# Fitting a nanobody to a Thermoproteaceae nucleotidyltransferase domain

The site poses a problem of mixed chemistry. Aromatic and aliphatic side chains lie among charged ones on helices and an adjoining strand, so a binder must cover nonpolar surface without stranding the charges beside it. The target is a polymerase beta nucleotidyltransferase domain-containing protein from Thermoproteaceae, and the binder is a nanobody. All structures and outcomes described here are computed, not measured.

Target sequence, possibly a single domain: MSIRWFNLEPAERERVERILAQLLTSEEKVALAFIFGSFLGGGPFRYIDVAIWLAEEGDPVDAALYAEKLAARLTKAVGIPVDVAVINFGPGWLKHRALRGKPLVVKDEVAYAALWANVIDERLGLAHHGYTQE

Starting nanobody: QVQLQESGGGLVQSGGSLRLSCAASRNIAILQTMGWYRQAPGNQRELVASIDSLEDTDYVDSVKGRFTISRDIAENTVYLQMNSLNPEDTAVYYCKGERELASSTYDYWGKGTQVTVSS

Folding the sequences together gives this model.
């Protein structure tokens, strides 16, 4: 599929967000989900960036395969290319971008708070402590 | 549904200090913005201070340098430290939490706590 530019009116963006939230909520493996990237900018975009936090991390290769299949299902549902990144194993910058995005699913509030604490600690230069939950 | 409960209000002399607390029934990390509002008799409720998920803060001009908003995620509490109080600060102070989830926005308000500054 070729990547195209999309430009949605606000109501269409909200509909897309609602559909994604419903589908991601139904995914038993997904504890947290976020939209981030250019979709949130309100202008043209090529695809929708979705970050997911898996309830159980498991093997990274299996997680990546799951994310690829999930991306295909989400793309089919909204008619717009969706990219899915698993942030459990991701670098700190990816976690930061996801958290600064728009939350779609928050099933695990403890994990969500811990993820924020990690990002805040890194922003304050506390990452040298090998970040742990307080 | 998030329940917010303020405390720490009371009567204080001009020049004095008070610290308001707002305890939340759920993890405050789920609230993208929290803030303090105040309402004096006969006036509309106005924003005093706000704090977001990255702990960036904003203040109304009349309280800058005197008031400090902060939060403690571990205690599920937001604070307003009020220094150099004057009678114009007399009001009921309300805690507000704002949550965005998907396309929905939710506002949560506390019941308020009275702050009275005598001359």

Numbering is sequential along each chain and follows no antibody scheme. Every edit is in the nanobody's binding loops, CDR1 to CDR3. Each mutant is built on and compared with the running best, initially the starting design.

## 1. Ser53→Gln + Arg99→Phe + Leu101→Val

In CDR2, Ser53 rests against target Trp116. In CDR3, Arg99 grazes target Val106, and Leu101 lies on target Pro103 and Leu104. The mutant is predicted to bind far worse, and the model cannot place it reliably. Losing a charge or shortening the leucine might be responsible, but the edits cannot be separated.

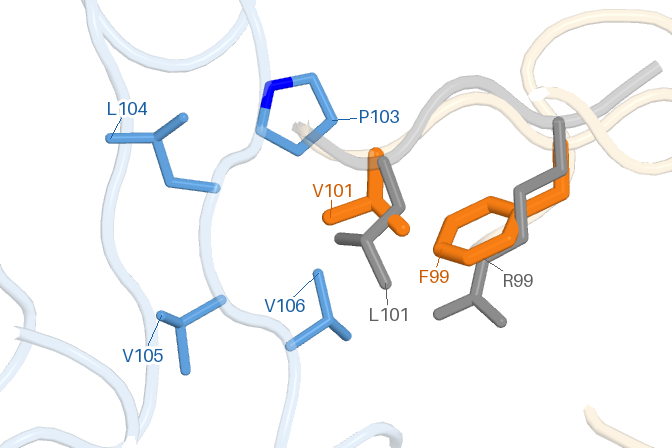
Leu101→Val and Arg99→Phe near target Pro103, Leu104, Val105 and Val106, with old side chains gray, new ones orange and target residues blue. The close-ups each come from a single predicted structure, whose polar contacts are dashed; some don't hold up in repeat predictions, and the text doesn't count them.

## 2. Ala29→Gln + Ser53→Phe + Ser103→Asn

Ala29 in CDR1 touches target Ala113, Ser53 touches target Trp116, and Ser103 in CDR3 hydrogen-bonds to target Glu17 and the Glu14 backbone. Together the edits are expected to reduce affinity sharply. No dependable pose emerges. All three side chains grow, so crowding is one possible cause.

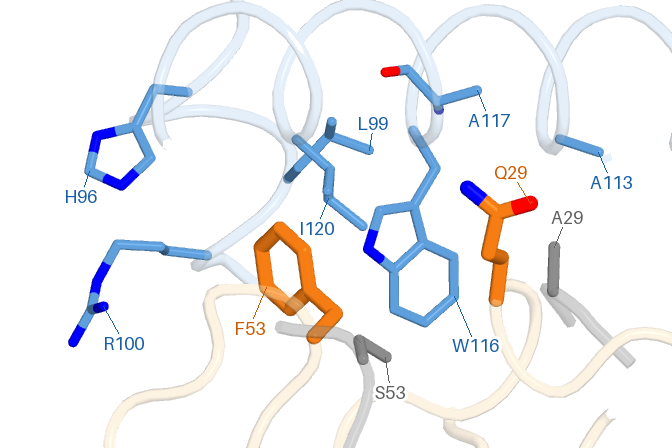
Ala29→Gln and Ser53→Phe near target Arg100, Ala113, Trp116 and Ile120.

## 3. Ile30→Leu

Ile30 in CDR1 sits against target Glu109 and Tyr112. Moving its branch point is predicted to impair binding. The mutant's position on the target is uncertain, leaving no contacts to explain the loss.

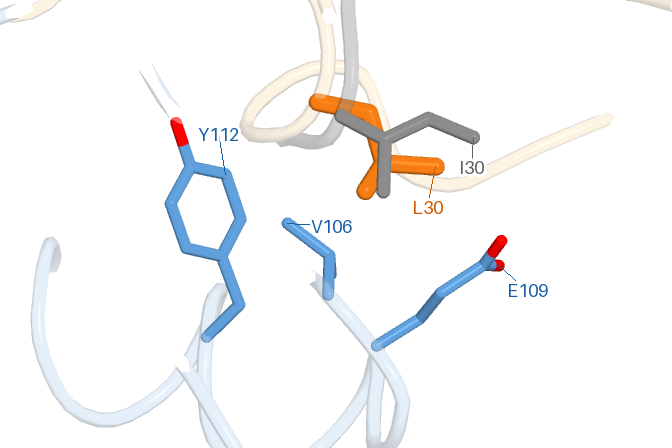
Ile30→Leu beside target Val106, Glu109 and Tyr112.

## 4. Ala29→Met + Leu54→Met

Ala29 reaches only target Ala113. Leu54 in CDR2 contacts target Arg100 and Trp116 and forms a backbone hydrogen bond with Arg123. The pair is expected to enhance affinity and becomes the running best.

Met29 spans target Tyr112, Ala113 and Trp116, while Met54 lies against target Arg100, Trp116, Val119 and Arg123. The hydrogen bond disappears, as does binder Glu55's contact with target Ile120. Flexible methionines probably compensate by molding to the aromatic rings and arginine stems.

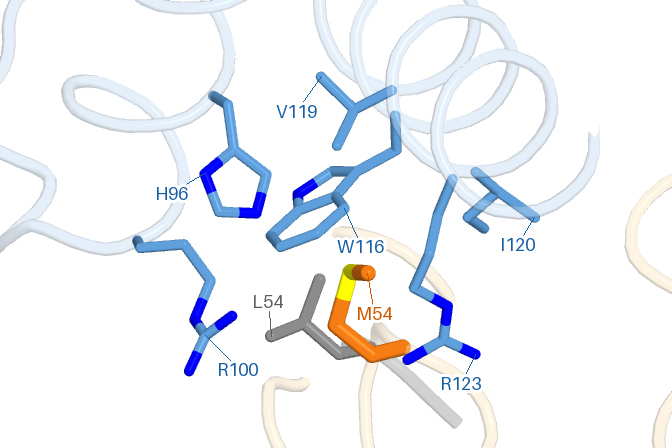
Leu54→Met among target Arg100, Trp116, Val119 and Arg123.

## 5. Met29→Ala

This reversion trims the side chain covering target Tyr112, Ala113 and Trp116. It is predicted to be harmful. Alanine keeps the first two contacts but falls short of the tryptophan, suggesting that methionine's reach matters in this background.

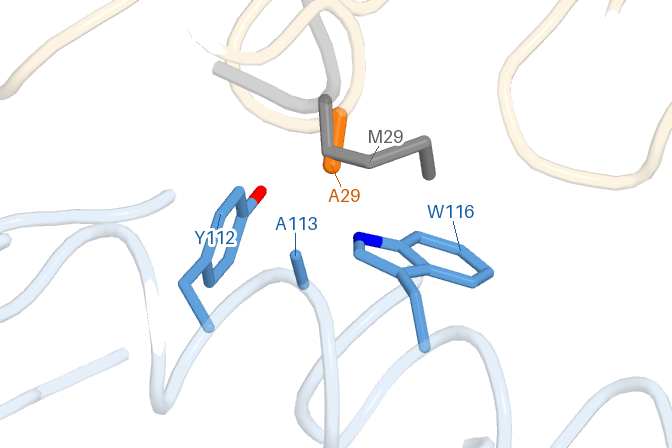
Met29→Ala beside target Tyr112, Ala113 and Trp116.

## 6. Met29→Ile + Gln32→Leu + Leu101→Phe

Met29 covers the same helical patch, Gln32 in CDR1 brushes target Pro103 and Tyr112, and Leu101 follows target Pro103, Leu104 and Val105. A large loss of affinity is predicted, with no trustworthy pose. Removing an amide or forcing a ring against the strand could each contribute.

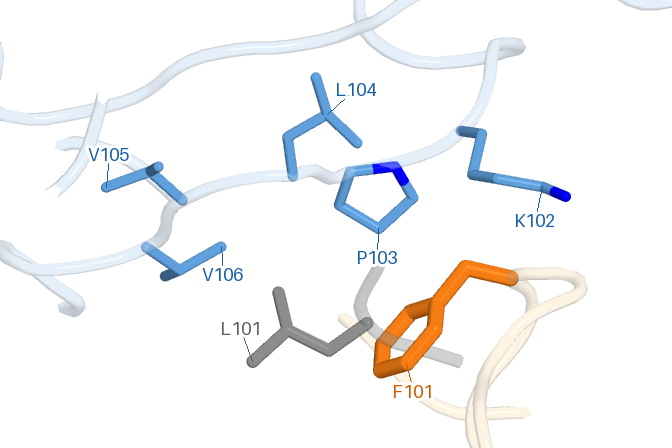
Leu101→Phe near target Lys102 through Val106, with the mutant laid onto the earlier design's pose.

## 7. Ser53→Gln

Ser53 touches only target Trp116. Lengthening it to glutamine is predicted to improve binding greatly, and the edit is carried forward. Gln53 keeps that contact and adds a hydrogen bond to target Tyr112, apparently because its amide reaches where serine's hydroxyl cannot. Mutant 1 also carried this edit, so its loss more likely arose in CDR3.

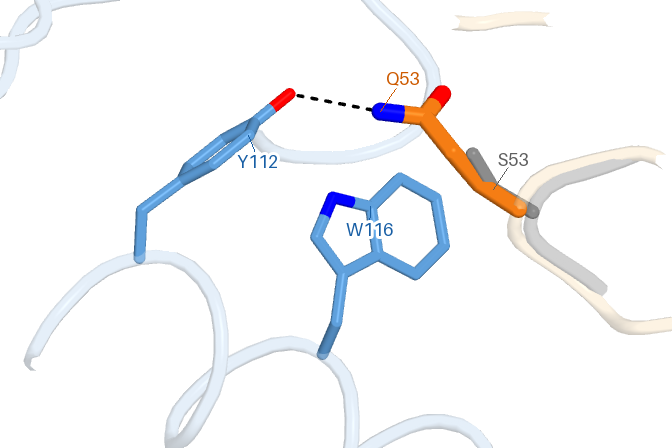
Ser53→Gln beside target Tyr112 and Trp116.

## 8. Asn27→Trp + Leu101→Trp

Asn27 in CDR1 skims target Glu109 and Ala113, and Leu101 rests on target Pro103 and Leu104. With two tryptophans, the nanobody is predicted to bind much worse.

Its pose changes. Trp27 presses on target Glu109 and Ala113, while Trp101 meets target Leu40, Gly101, Lys102 and Pro103 and hydrogen-bonds to the Gly101 backbone. One or both rings may be too bulky for the earlier arrangement, and extra local contacts do not make up for that.

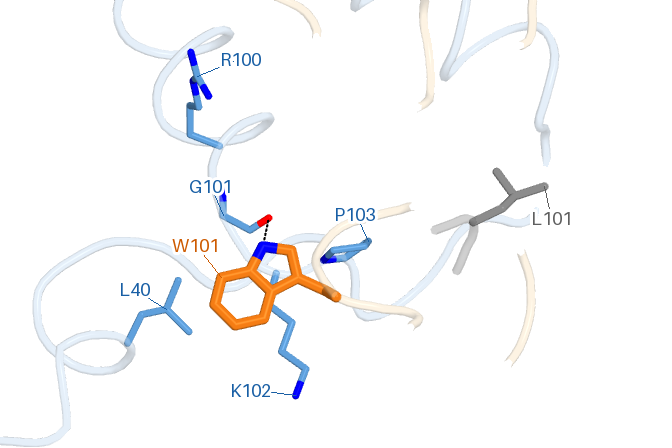
Leu101→Trp near target Leu40, Gly101, Lys102 and Pro103, with the old binder laid onto the new pose.

## 9. Met29→Ala + Ser103→Val

Met29 contacts target Tyr112, Ala113 and Trp116, and Ser103 touches target Glu14. The combination is predicted to be harmless but no better, and is not kept.

Ala29 retains only target Ala113, whereas Val103 spreads over target Glu14, Glu17 and Arg18. Binder Glu55 regains target Ile120, and binder Glu100 no longer lies against target Lys102. Valine may offset the loss, or Met29 may matter less once Gln53 is present.

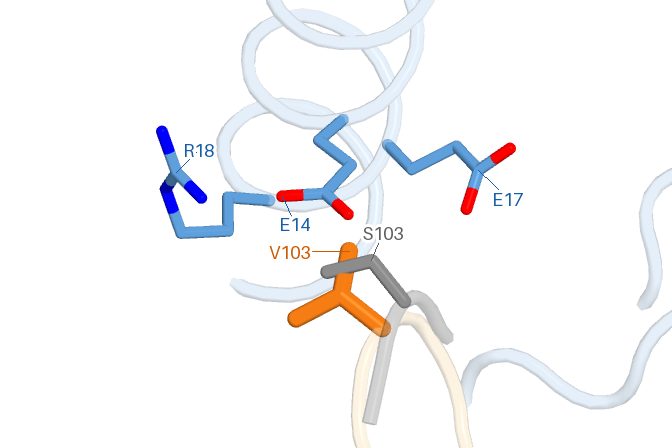
Ser103→Val beside target Glu14, Glu17 and Arg18.

## 10. Gln53→Tyr + Ser103→Arg

Gln53 hydrogen-bonds to target Tyr112 and leans on Trp116, while Ser103 meets target Glu14. These edits are expected to reduce affinity severely, and the model finds no convincing placement. Arginine might seem suited to the nearby glutamates, but its effect cannot be separated from the loss of the glutamine.

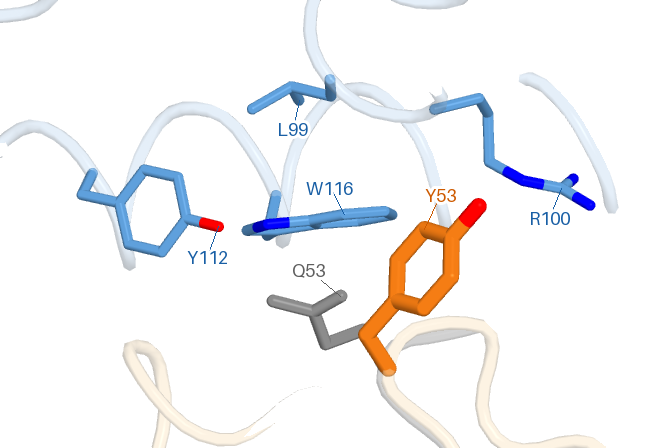
Gln53→Tyr near target Arg100, Tyr112 and Trp116, with the mutant laid onto the earlier design's pose.

## 11. Ser103→Val

Ser103, which touches target Glu14, now changes alone. Predicted binding stays about the same, so serine remains. Valine likewise touches only that glutamate. This suggests that it did little to rescue mutant 9, and that Ala29 is tolerated alongside Gln53.

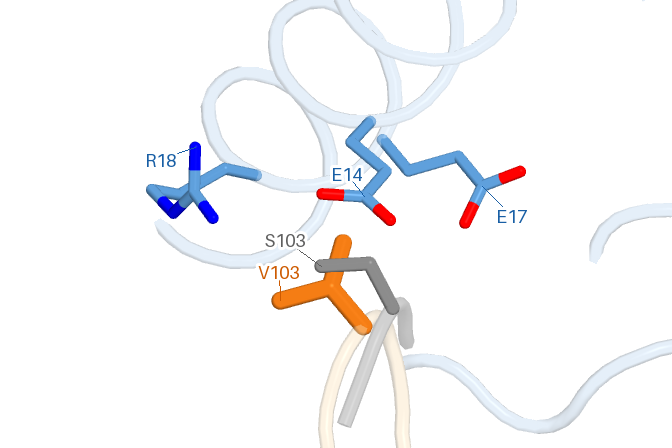
Ser103→Val near target Glu14, Glu17 and Arg18.

## 12. Arg26→Lys + Ile30→Leu + Glu55→Gly

Arg26 in CDR1 forms a salt bridge with target Glu109, Ile30 contacts target Glu109 and Tyr112, and Glu55 in CDR2 has no steady partner. The set is predicted to be helpful and becomes the running best.

Lys26 and Leu30 preserve their predecessors' contacts, and Gly55 just grazes target Glu134. Elsewhere, binder Asn27 settles on target Ala113, binder Gln32 hydrogen-bonds to target Tyr112, and binder Arg99 pairs with target Glu109. The loops may seat more closely, although no single edit can be credited. Leu30, unfavorable in mutant 3, seems to depend on its surroundings.

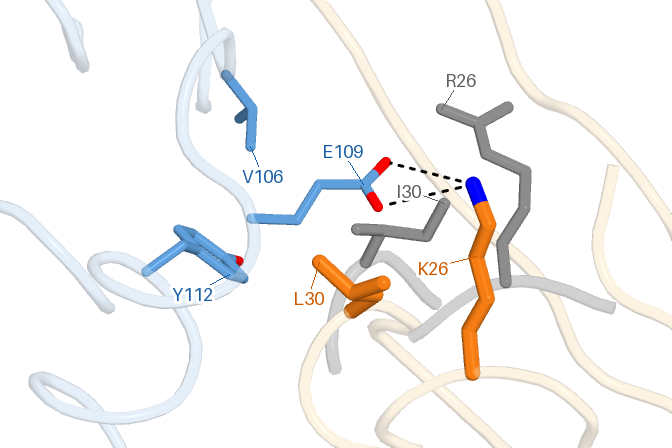
Ile30→Leu and Arg26→Lys beside target Val106, Glu109 and Tyr112.

## 13. Met29→Ile + Ser103→Asn

Met29 now touches target Ala113, Trp116 and Ile120, and Ser103 hydrogen-bonds to target Glu17. Affinity is expected to be essentially unchanged, and neither edit is kept.

Ile29 holds target Ala113 and Trp116. Asn103 lies on target Glu17 and hydrogen-bonds to the Glu14 backbone. Binder Asn27 loses target Ala113, and binder Leu101 loses target Leu104. Both edited positions appear to accept modest changes in this background.

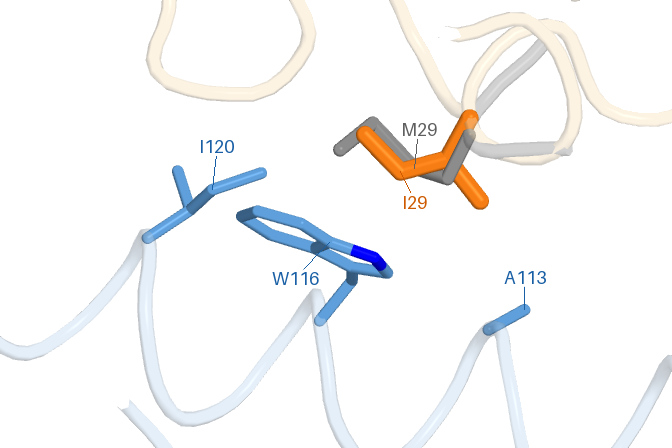
Met29→Ile beside target Ala113, Trp116 and Ile120.

## 14. Leu101→Ile + Ser103→Val + Ser104→Thr

In CDR3, Leu101 runs along target Pro103 through Val106, Ser103 hydrogen-bonds to target Glu17, and Ser104 makes no lasting contact. The mutant is predicted to bind better, and all three edits are carried forward.

Ile101 touches only target Val106, Val103 meets target Glu14, and Thr104 remains free, so the contacts do not explain the gain. All three new residues are β-branched and might favor an extended loop beside the target's strand, though Val103 alone made no difference earlier.

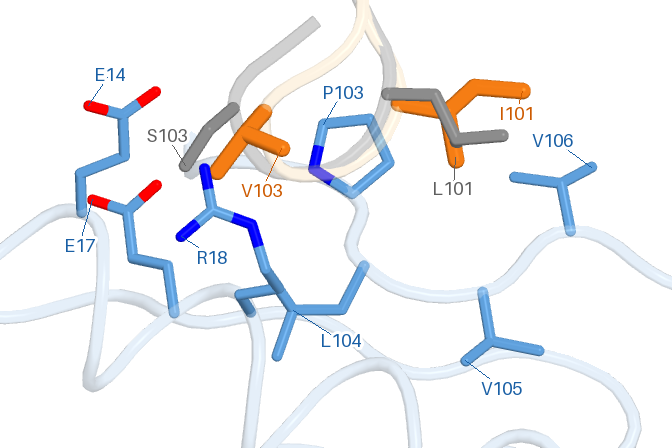
Leu101→Ile and Ser103→Val near target Glu14, Glu17 and Pro103 through Val106.

## 15. Lys26→Arg + Gln53→Tyr

Lys26 pairs with target Glu109, while Gln53 hydrogen-bonds to target Tyr112 and contacts Trp116. The edits are predicted to impair binding heavily and are dropped.

Arg26 keeps the salt bridge. Tyr53 lies against target Arg100 and Trp116 without the hydrogen bond, and binder Met54 loses target Arg100. Tyrosine is the likelier cause, since it removes a polar anchor and may displace its neighbor.

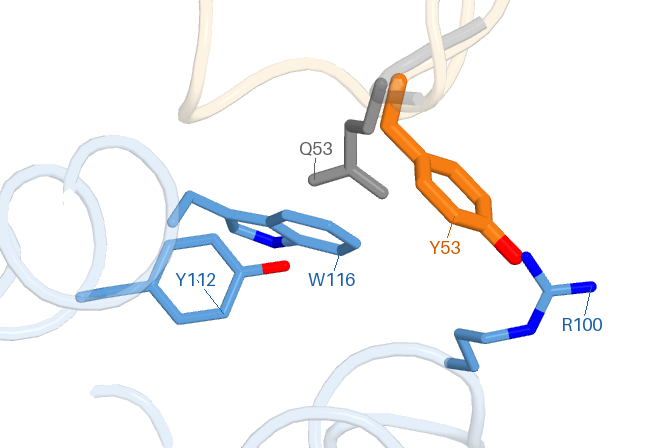
Gln53→Tyr beside target Arg100, Tyr112 and Trp116.

## The resulting design

Mutant 14 is the best overall, predicted to bind far better than the starting nanobody, with a confidently modelled interface. It carries Arg26→Lys + Ala29→Met + Ile30→Leu + Ser53→Gln + Leu54→Met + Glu55→Gly + Leu101→Ile + Ser103→Val + Ser104→Thr.

Final nanobody: QVQLQESGGGLVQSGGSLRLSCAASKNIMLLQTMGWYRQAPGNQRELVASIDQMGDTDYVDSVKGRFTISRDIAENTVYLQMNSLNPEDTAVYYCKGEREIAVTTYDYWGKGTQVTVSS

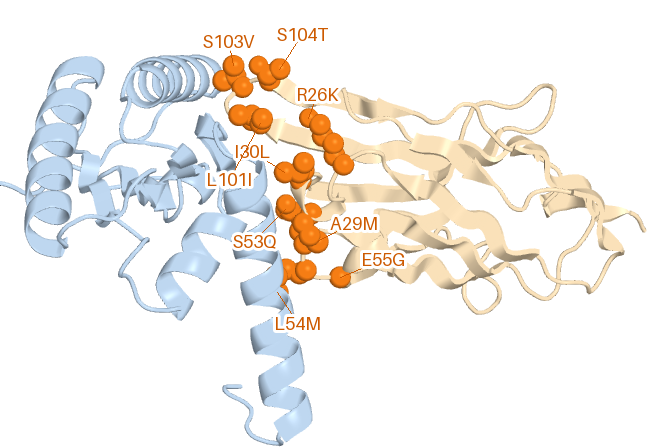
The whole final complex, with the target pale blue, the binder pale orange and side chains that differ from the start as orange spheres.

## What this target wants

The predictions favor a binder centered on target Tyr112 and Trp116. The clearest preference is for glutamine at binder position 53, which hydrogen-bonds to one ring's hydroxyl and lies against the other ring. Flexible nonpolar side chains at binder positions 29 and 54 cover the tryptophan, although position 29 is more forgiving with Gln53 present. Binder Leu30 and Gln32 supply nonpolar contact and a hydrogen bond, respectively, to the tyrosine.

Around this center, the models pair target Glu109 with positive residues at binder positions 26 and 99, and target Lys102 with binder Glu100. Along the target's strand, they favor leucine or isoleucine at binder position 101, with binder Ala102 making backbone hydrogen bonds. Binder position 103 accepts serine, valine or asparagine.

The predictions argue against aromatic rings at binder positions 53 and 101. Every mutant carrying one is predicted to bind far worse, although each carries other edits too.